Improving a 66-residue minibinder against a cupin type-2 protein, one round of mutations at a time

The surface this binder covers is one broad face of the target, built mostly from strands, with a loop beside them. It is largely greasy, rich in leucine, valine and phenylalanine, but lysine, aspartate, glutamine, threonine and histidine are scattered through it. The target is a cupin type-2 domain-containing protein from Pseudomonadota; cupins are named for their small barrel fold. Everything below, structures and binding outcomes alike, was computed from models of the two chains together, and none of it was measured.

Target sequence: MSRFPMLCLALCLATGTAAAGEGPPQPSVTPLMTQPLQDYPGKEVAVIVVDYPPGGADPVHRHNAHGFVYVLQGSIVMGVRGGQPVTLGPGQTFHEGPDDVHTIGRNASAAEPARFLVFLLKNRGEAILTPQR

Starting binder, the first template: GFSRFLPFDFDLNPETVFAMRLLIRGIASDDDEEFEKTLDRYKDKFSPGMIKILKELREKFKKMKQ

A model of the two together, with the target as the first chain:
Amino acid sequence: MSRFPMLCLALCLATGTAAAGEGPPQPSVTPLMTQPLQDYPGKEVAVIVVDYPPGGADPVHRHNAHGFVYVLQGSIVMGVRGGQPVTLGPGQTFHEGPDDVHTIGRNASAAEPARFLVFLLKNRGEAILTPQR
Amino acid sequence: GFSRFLPFDFDLNPETVFAMRLLIRGIASDDDEEFEKTLDRYKDKFSPGMIKILKELREKFKKMKQ
């Protein structure tokens, strides 16, 4: 273990960058579509693809929107305040409304990535999510 | 119908939520006929603008999977 100080230094650098204020590994978000609803002023649809790395999780948040989740790959745990969390696999869906606080959004696996689609019916120009406590 | 889309708090009745979950599943499926059938069955729940978006999303998603 201590036979090569250079190896320990490399590990420290890697852990140092990972420790820069990070909780669980951060999700990756890829926009797929944002379209105004032409016949409903002030509303839009935003669709994103989210990748959870192994062990990844979202902070507590809300969307002020109707959100529809569809799992593409892997397995995720989703829950809103006051509801029972559900574990979702590929092909399964989840719905949350504009008044819901998303309390649980995490990869169900510490070893495998997960990917899911989120369809948001939201107010135009609002952020996709707002942190909550 | 069209009055289901609220300015701030979107009020979707349970039938519309169910329809949307089926449509999202259809958008992600490999079966074009299933998507079109589901859309035709539930199109009265959605405005023409939303139907256009759902069709565009289906096409974008098919390209992303390929």

The starting binder used an early loop, a first helix (Val17 to Ala28 faced the target) and a later helix (Gly49 to Phe61). Each round changed the current template, and only a variant predicted to be better replaced it.

Round 1 put glutamate in place of Asp9, lysine in place of Arg21 and lysine in place of Arg25. Asp9, in the loop, had no steady contact. Arg21, on the first helix, lay against the target's Phe68 and Thr93 and hydrogen-bonded to Thr93 through both its side chain and its backbone. Arg25 lay against Tyr70. For this triple mutant, target binding was predicted to be preserved, so the template stayed. Lys21 kept its packing on Phe68 and Thr93 but lost the hydrogen bonds, while Lys25 added Thr93 to Tyr70. Keeping a long, positively charged side chain at both helix positions was probably enough.

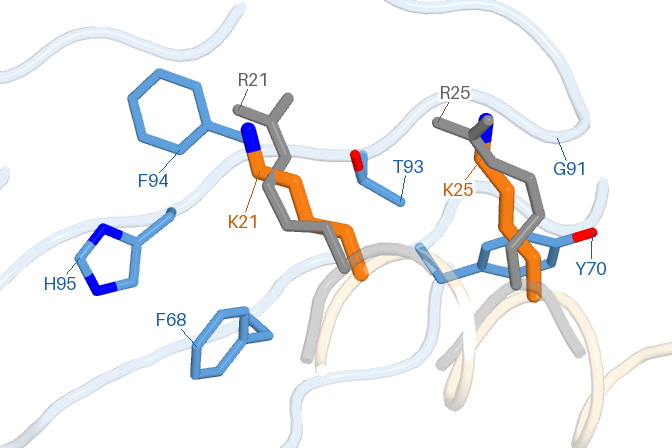
Lysine in place of Arg21 and Arg25, with the old side chains in gray, the new ones in orange and target residues including Phe68, Tyr70 and Thr93 in blue. The close-ups each come from a single predicted structure, whose polar contacts are dashed; the text follows the consensus of the predictions, so the two can differ.

Let's talk about phenylalanine in place of Val17 and serine in place of Arg21. Val17 packed on the target's Phe68 and His95, and Arg21 made the contacts just described. The pair was predicted to hurt binding badly, and the template stayed. Phe17 kept both of valine's contacts, whereas Ser21 only grazed Phe68 and Thr93. Serine is probably too short here, though Phe17 can't be cleared of blame.

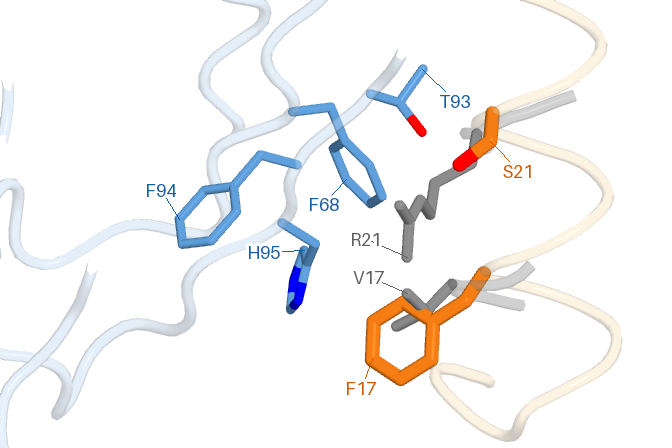
Serine in place of Arg21 and phenylalanine in place of Val17, near the target's Phe68, Thr93 and His95.

Round 3 combined leucine in place of Phe8, tryptophan in place of Phe10 and phenylalanine in place of Met50. Phe8 packed on the target's Asn64. Phe10 packed on Lys43 and Leu121, with a backbone hydrogen bond to His66. Met50 sat on Leu37, Val45 and Leu121. The variant is thought to leave this binder just as able to bind the target, so the template stayed. Trp10 spread over seven target residues, from Lys43 to Asn123, and Leu8 moved to Tyr40, but Phe50 gave up Val45 and Leu121 for Phe119. The large aromatic's gains were probably offset by losses elsewhere.

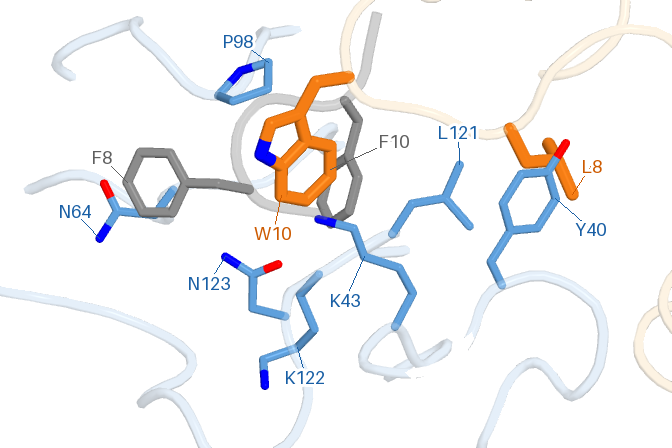
Tryptophan in place of Phe10 and leucine in place of Phe8, near the target's Tyr40, Lys43, Asn64 and Leu121.

Round 4 tried phenylalanine in place of Leu12 and valine in place of Leu57. Leu12 packed on the target's His66, Phe68 and Leu121; Leu57, on the later helix, packed on Leu32, Met33, Val47 and Phe119. In this double mutant, target binding was predicted to be diminished, and the template stayed. Phe12 held the same three residues, but Val57 kept only Met33 and Phe119. The smaller side chain probably filled its site less well.

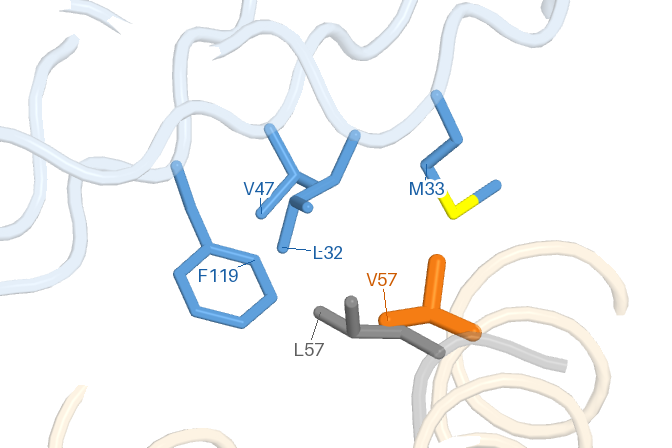
Valine in place of Leu57, near the target's Leu32, Met33, Val47 and Phe119.

Let's talk about valine in place of Ala28 and phenylalanine in place of Met64. Ala28 touched the target's Tyr70, and Met64, near the binder's end, only brushed Leu32 and Val49. Together they were predicted to help binding, and this variant became the new template. Val28 reached Leu72 as well as Tyr70, and Phe64 packed firmly on Leu32, Val49 and Arg115. Both mutations added greasy surface, the likely reason, but nothing here separates their shares.

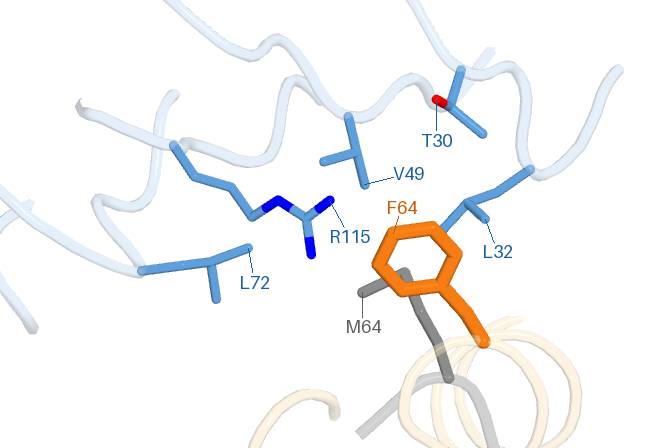
Phenylalanine in place of Met64, near the target's Leu32, Val49 and Arg115.

Round 6 returned to phenylalanine in place of Leu12, now with arginine in place of Glu56. Leu12 had its earlier contacts, and Glu56 hydrogen-bonded to the target's Gln35. This variant is thought to leave the binder just as able to bind the target, so the template stayed. Phe12 again matched leucine's contacts, and Arg56 kept the hydrogen bond while adding packing on Met33 and Gln35. Gln35 is uncharged and polar, so it can probably partner either charge. The result also hints that Val57 mattered more than Phe12 in round 4.

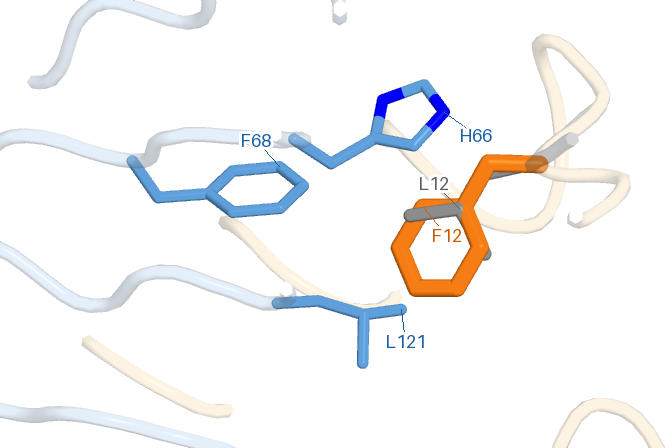
Phenylalanine in place of Leu12, near the target's His66, Phe68 and Leu121.

Round 7 made three changes on the later helix: serine in place of Leu54, aspartate in place of Glu56 and glutamine in place of Leu57. Leu54 packed on the target's Phe119, Glu56 bonded to Gln35, and Leu57 now packed on Met33, Val47 and Phe119. With this mutant, target binding was predicted to be diminished; the template stayed. Ser54 lost its contact and Asp56 barely reached Gln35. Gln57 gained a hydrogen bond to Gln35 but lost Val47. Swapping greasy side chains for polar ones against a greasy patch is the likely cost.

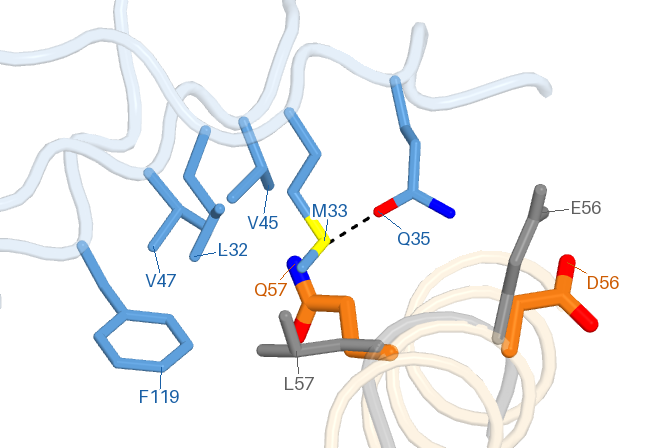
Glutamine in place of Leu57 and aspartate in place of Glu56, near the target's Met33, Gln35, Val47 and Phe119.

Let's talk about glutamine in place of Asp11, alanine in place of Pro48 and glutamine in place of Phe61. Asp11 and Pro48 only skimmed the target's His66 and Asp39, while Phe61 packed on Leu72 and Leu117. The trio was predicted to hurt binding, and the template stayed. Ala48 gained a backbone hydrogen bond to Asp39, but Gln11 and Gln61 had no steady contact. Losing an aromatic from a greasy spot probably outweighed that gain.

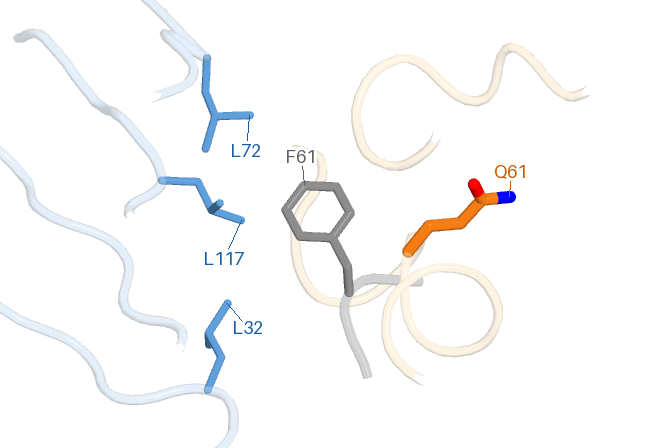
Glutamine in place of Phe61, near the target's Leu32, Leu72 and Leu117.

Round 9 put threonine in place of Ile24 and glutamate in place of Phe64. Ile24, mid-helix, packed on the target's Phe68, Tyr70 and Phe119; Phe64 packed on Leu32, Val49 and Arg115. This variant is thought to leave the binder far less able to bind the target, and the template stayed. Thr24 only grazed its neighbors and Glu64 held none of them. Both mutations put polarity where greasy packing had been, so either could be responsible.

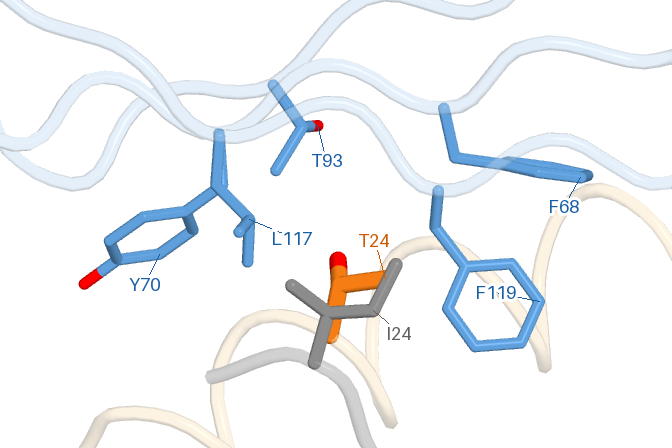
Threonine in place of Ile24, near the target's Phe68, Tyr70 and Phe119.

Round 10 changed leucine in place of Phe10, lysine in place of Leu12 and arginine in place of Val17. Phe10 packed on the target's Lys43 and Leu121 and had its backbone bond to His66, Leu12 covered His66, Phe68 and Leu121, and Val17 sat on Phe68 and His95. In this mutant, target binding was predicted to be enhanced, and it became the new template. Leu10 now packed on His66 and Phe68, Arg17 kept valine's contacts, and Lys12 touched nothing steadily. Elsewhere in the loop, the binder's Phe5 and Pro7 gained packing on Tyr40, and Pro7 on Lys43 too. That new loop packing may explain the gain, but the three mutations can't be separated.

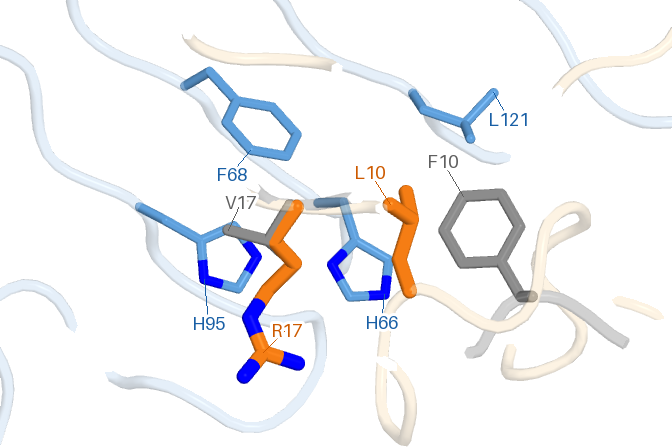
Leucine in place of Phe10 and arginine in place of Val17, with the old binder laid onto the new pose, near the target's His66, Phe68, His95 and Leu121.

Let's talk about tryptophan in place of Phe2, tyrosine in place of Leu54 and tyrosine in place of Lys60. Phe2 merely brushed the target's Lys43 and Asn123, Leu54 packed on Phe119, and Lys60 packed on Met33. This set was predicted to hurt binding badly, and the template stayed. The modelled complex was too uncertain to read new contacts from, so they can't explain the drop. Three bulky aromatics at once may simply have fitted poorly.

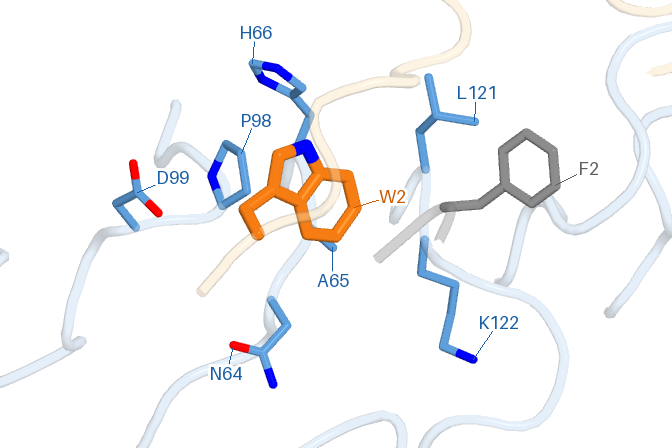
Tryptophan in place of Phe2, with the variant laid onto the earlier design's pose, near the target's His66, Pro98 and Leu121.

Round 12 enlarged two neighbors, with phenylalanine in place of Leu54 and tryptophan in place of Leu57. Leu54 packed on the target's Phe119, and Leu57 on Met33, Val47 and Phe119. This variant is thought to leave the binder less able to bind the target; the template stayed. Trp57 swapped Val47 for Gln35 and Val45, but Phe54 lost its contact, and Pro7 in the loop let go of Lys43 and Leu121. The extra bulk probably disturbed more packing than it added.

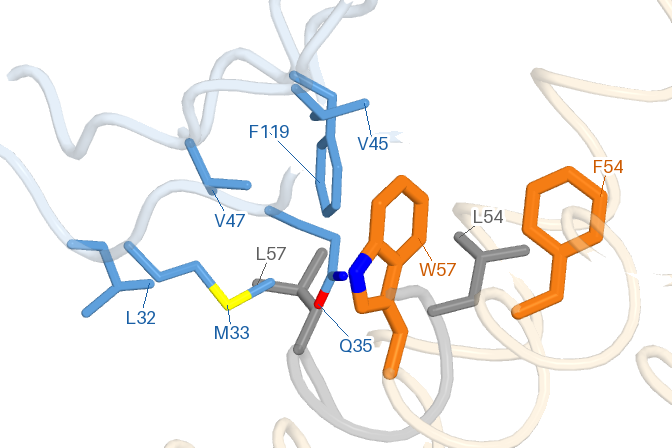
Tryptophan in place of Leu57 and phenylalanine in place of Leu54, near the target's Met33, Gln35, Val45 and Phe119.

Round 13 tried isoleucine in place of Leu57 and glutamine in place of Lys60. Leu57 had the same three contacts as before, and Lys60 packed on the target's Met33. In this mutant, target binding was predicted to be strongly diminished, and the template stayed. Ile57 touched the same residues as leucine, while Gln60 only skimmed Leu32 and Met33. Phe5, Pro7 and Phe8 also each lost a loop contact. The shorter, uncharged glutamine may have cost something, but the contacts don't fully explain so large a drop.

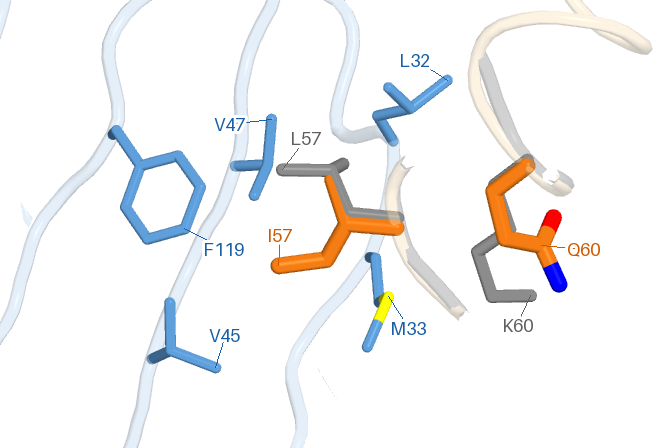
Isoleucine in place of Leu57 and glutamine in place of Lys60, near the target's Leu32, Met33, Val47 and Phe119.

Let's talk about alanine in place of Val28 and valine in place of Phe61. Val28 packed on the target's Tyr70 and Leu72, and Phe61 on Leu72 and Leu117. The pair was predicted to hurt binding badly, so the template stayed. Ala28 kept only Tyr70 and Val61 only Leu117, leaving neither on Leu72. Two smaller side chains probably left that greasy spot poorly covered.

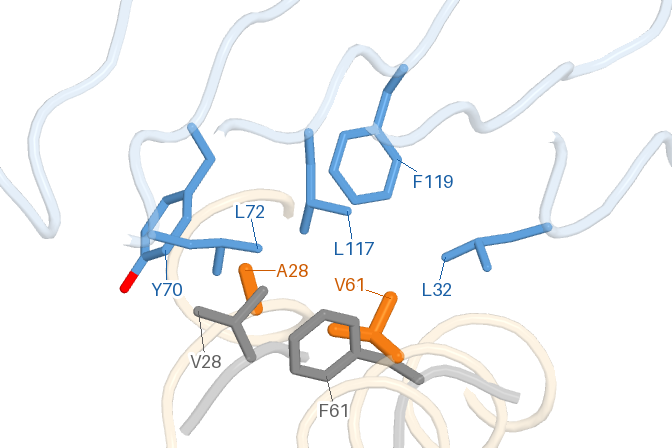
Valine in place of Phe61 and alanine in place of Val28, near the target's Tyr70, Leu72 and Leu117.

Round 15 joined tyrosine in place of Phe5, leucine in place of Lys52 and isoleucine in place of Leu57. Phe5 packed on the target's Tyr40 and made a backbone hydrogen bond to Lys43, Lys52 brushed Gln38, and Leu57 was as before. This variant is thought to leave the binder far less able to bind the target, and the template stayed. Tyr5 barely met Tyr40, Leu52 had no steady contact, and Ile57 again matched leucine's list. The weakened loop is a plausible cause, though isoleucine's different shape may also have contributed.

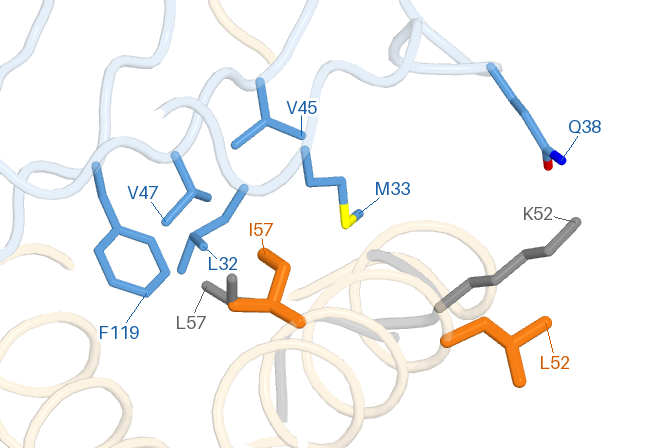
Isoleucine in place of Leu57 and leucine in place of Lys52, near the target's Met33, Gln38, Val47 and Phe119.

Round 16 put lysine in place of Pro7 and tyrosine in place of Ile24. Pro7 packed on the target's Leu37, Tyr40, Lys43 and Leu121, and Ile24 on Phe68, Tyr70 and Phe119. In this mutant, target binding was predicted to be strongly diminished, and the template stayed. Tyr24 gained side-chain hydrogen bonds to the backbone of Phe68 and Phe119, but Lys7 only grazed His66 and Asp99. A charged lysine probably suits that greasy spot beside the target's own Lys43 poorly.

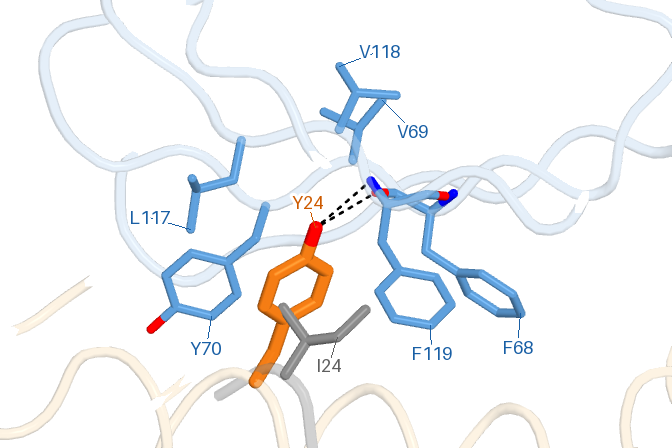
Tyrosine in place of Ile24, near the target's Phe68, Tyr70, Leu117 and Phe119.

The best design overall was therefore the round 10 variant, predicted to bind better than the start. It carries Leu10, Lys12, Arg17, Val28 and Phe64.

Final binder: GFSRFLPFDLDKNPETRFAMRLLIRGIVSDDDEEFEKTLDRYKDKFSPGMIKILKELREKFKKFKQ

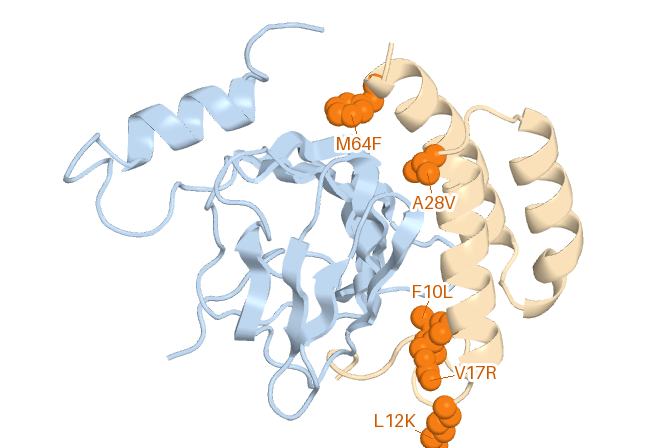
The whole final complex, with the target in pale blue, the binder in pale orange and the side chains that differ from the start as orange spheres.

So what does this target seem to want? Above all, the predictions favor well-fitted greasy side chains on both helices. Position 57 faces the target's Met33, Val47 and Phe119 and looks best as leucine: valine, glutamine, tryptophan and isoleucine all appeared in weaker variants, always with partners. Position 54 likewise favors leucine over serine, tyrosine or phenylalanine. Isoleucine at 24 fared better than threonine or tyrosine, and phenylalanine at 61 better than glutamine or valine. Valine at 28 and phenylalanine at 64 arrived together in a better design, and the variants that undid either one were worse.

Around the polar residues, the predictions favor reach. Position 21 tolerated lysine for arginine, but serine came with a large loss. Position 56 accepted arginine for glutamate, while the shorter aspartate sat in a weaker variant. Lysine at 60 was better kept than changed to tyrosine or glutamine.

In the loop, Phe5 and Pro7 are worth leaving alone, since their packing on Tyr40 and Lys43 came with the better design and changes to either came with large losses. Positions 10 and 12 look more forgiving, and Lys12 has no contact to account for any benefit. What to avoid is polar or shortened side chains against the greasy strands, and extra bulk at 54 and 57. Most of these mutations traveled in company, so single changes would be the natural way to firm up each lesson.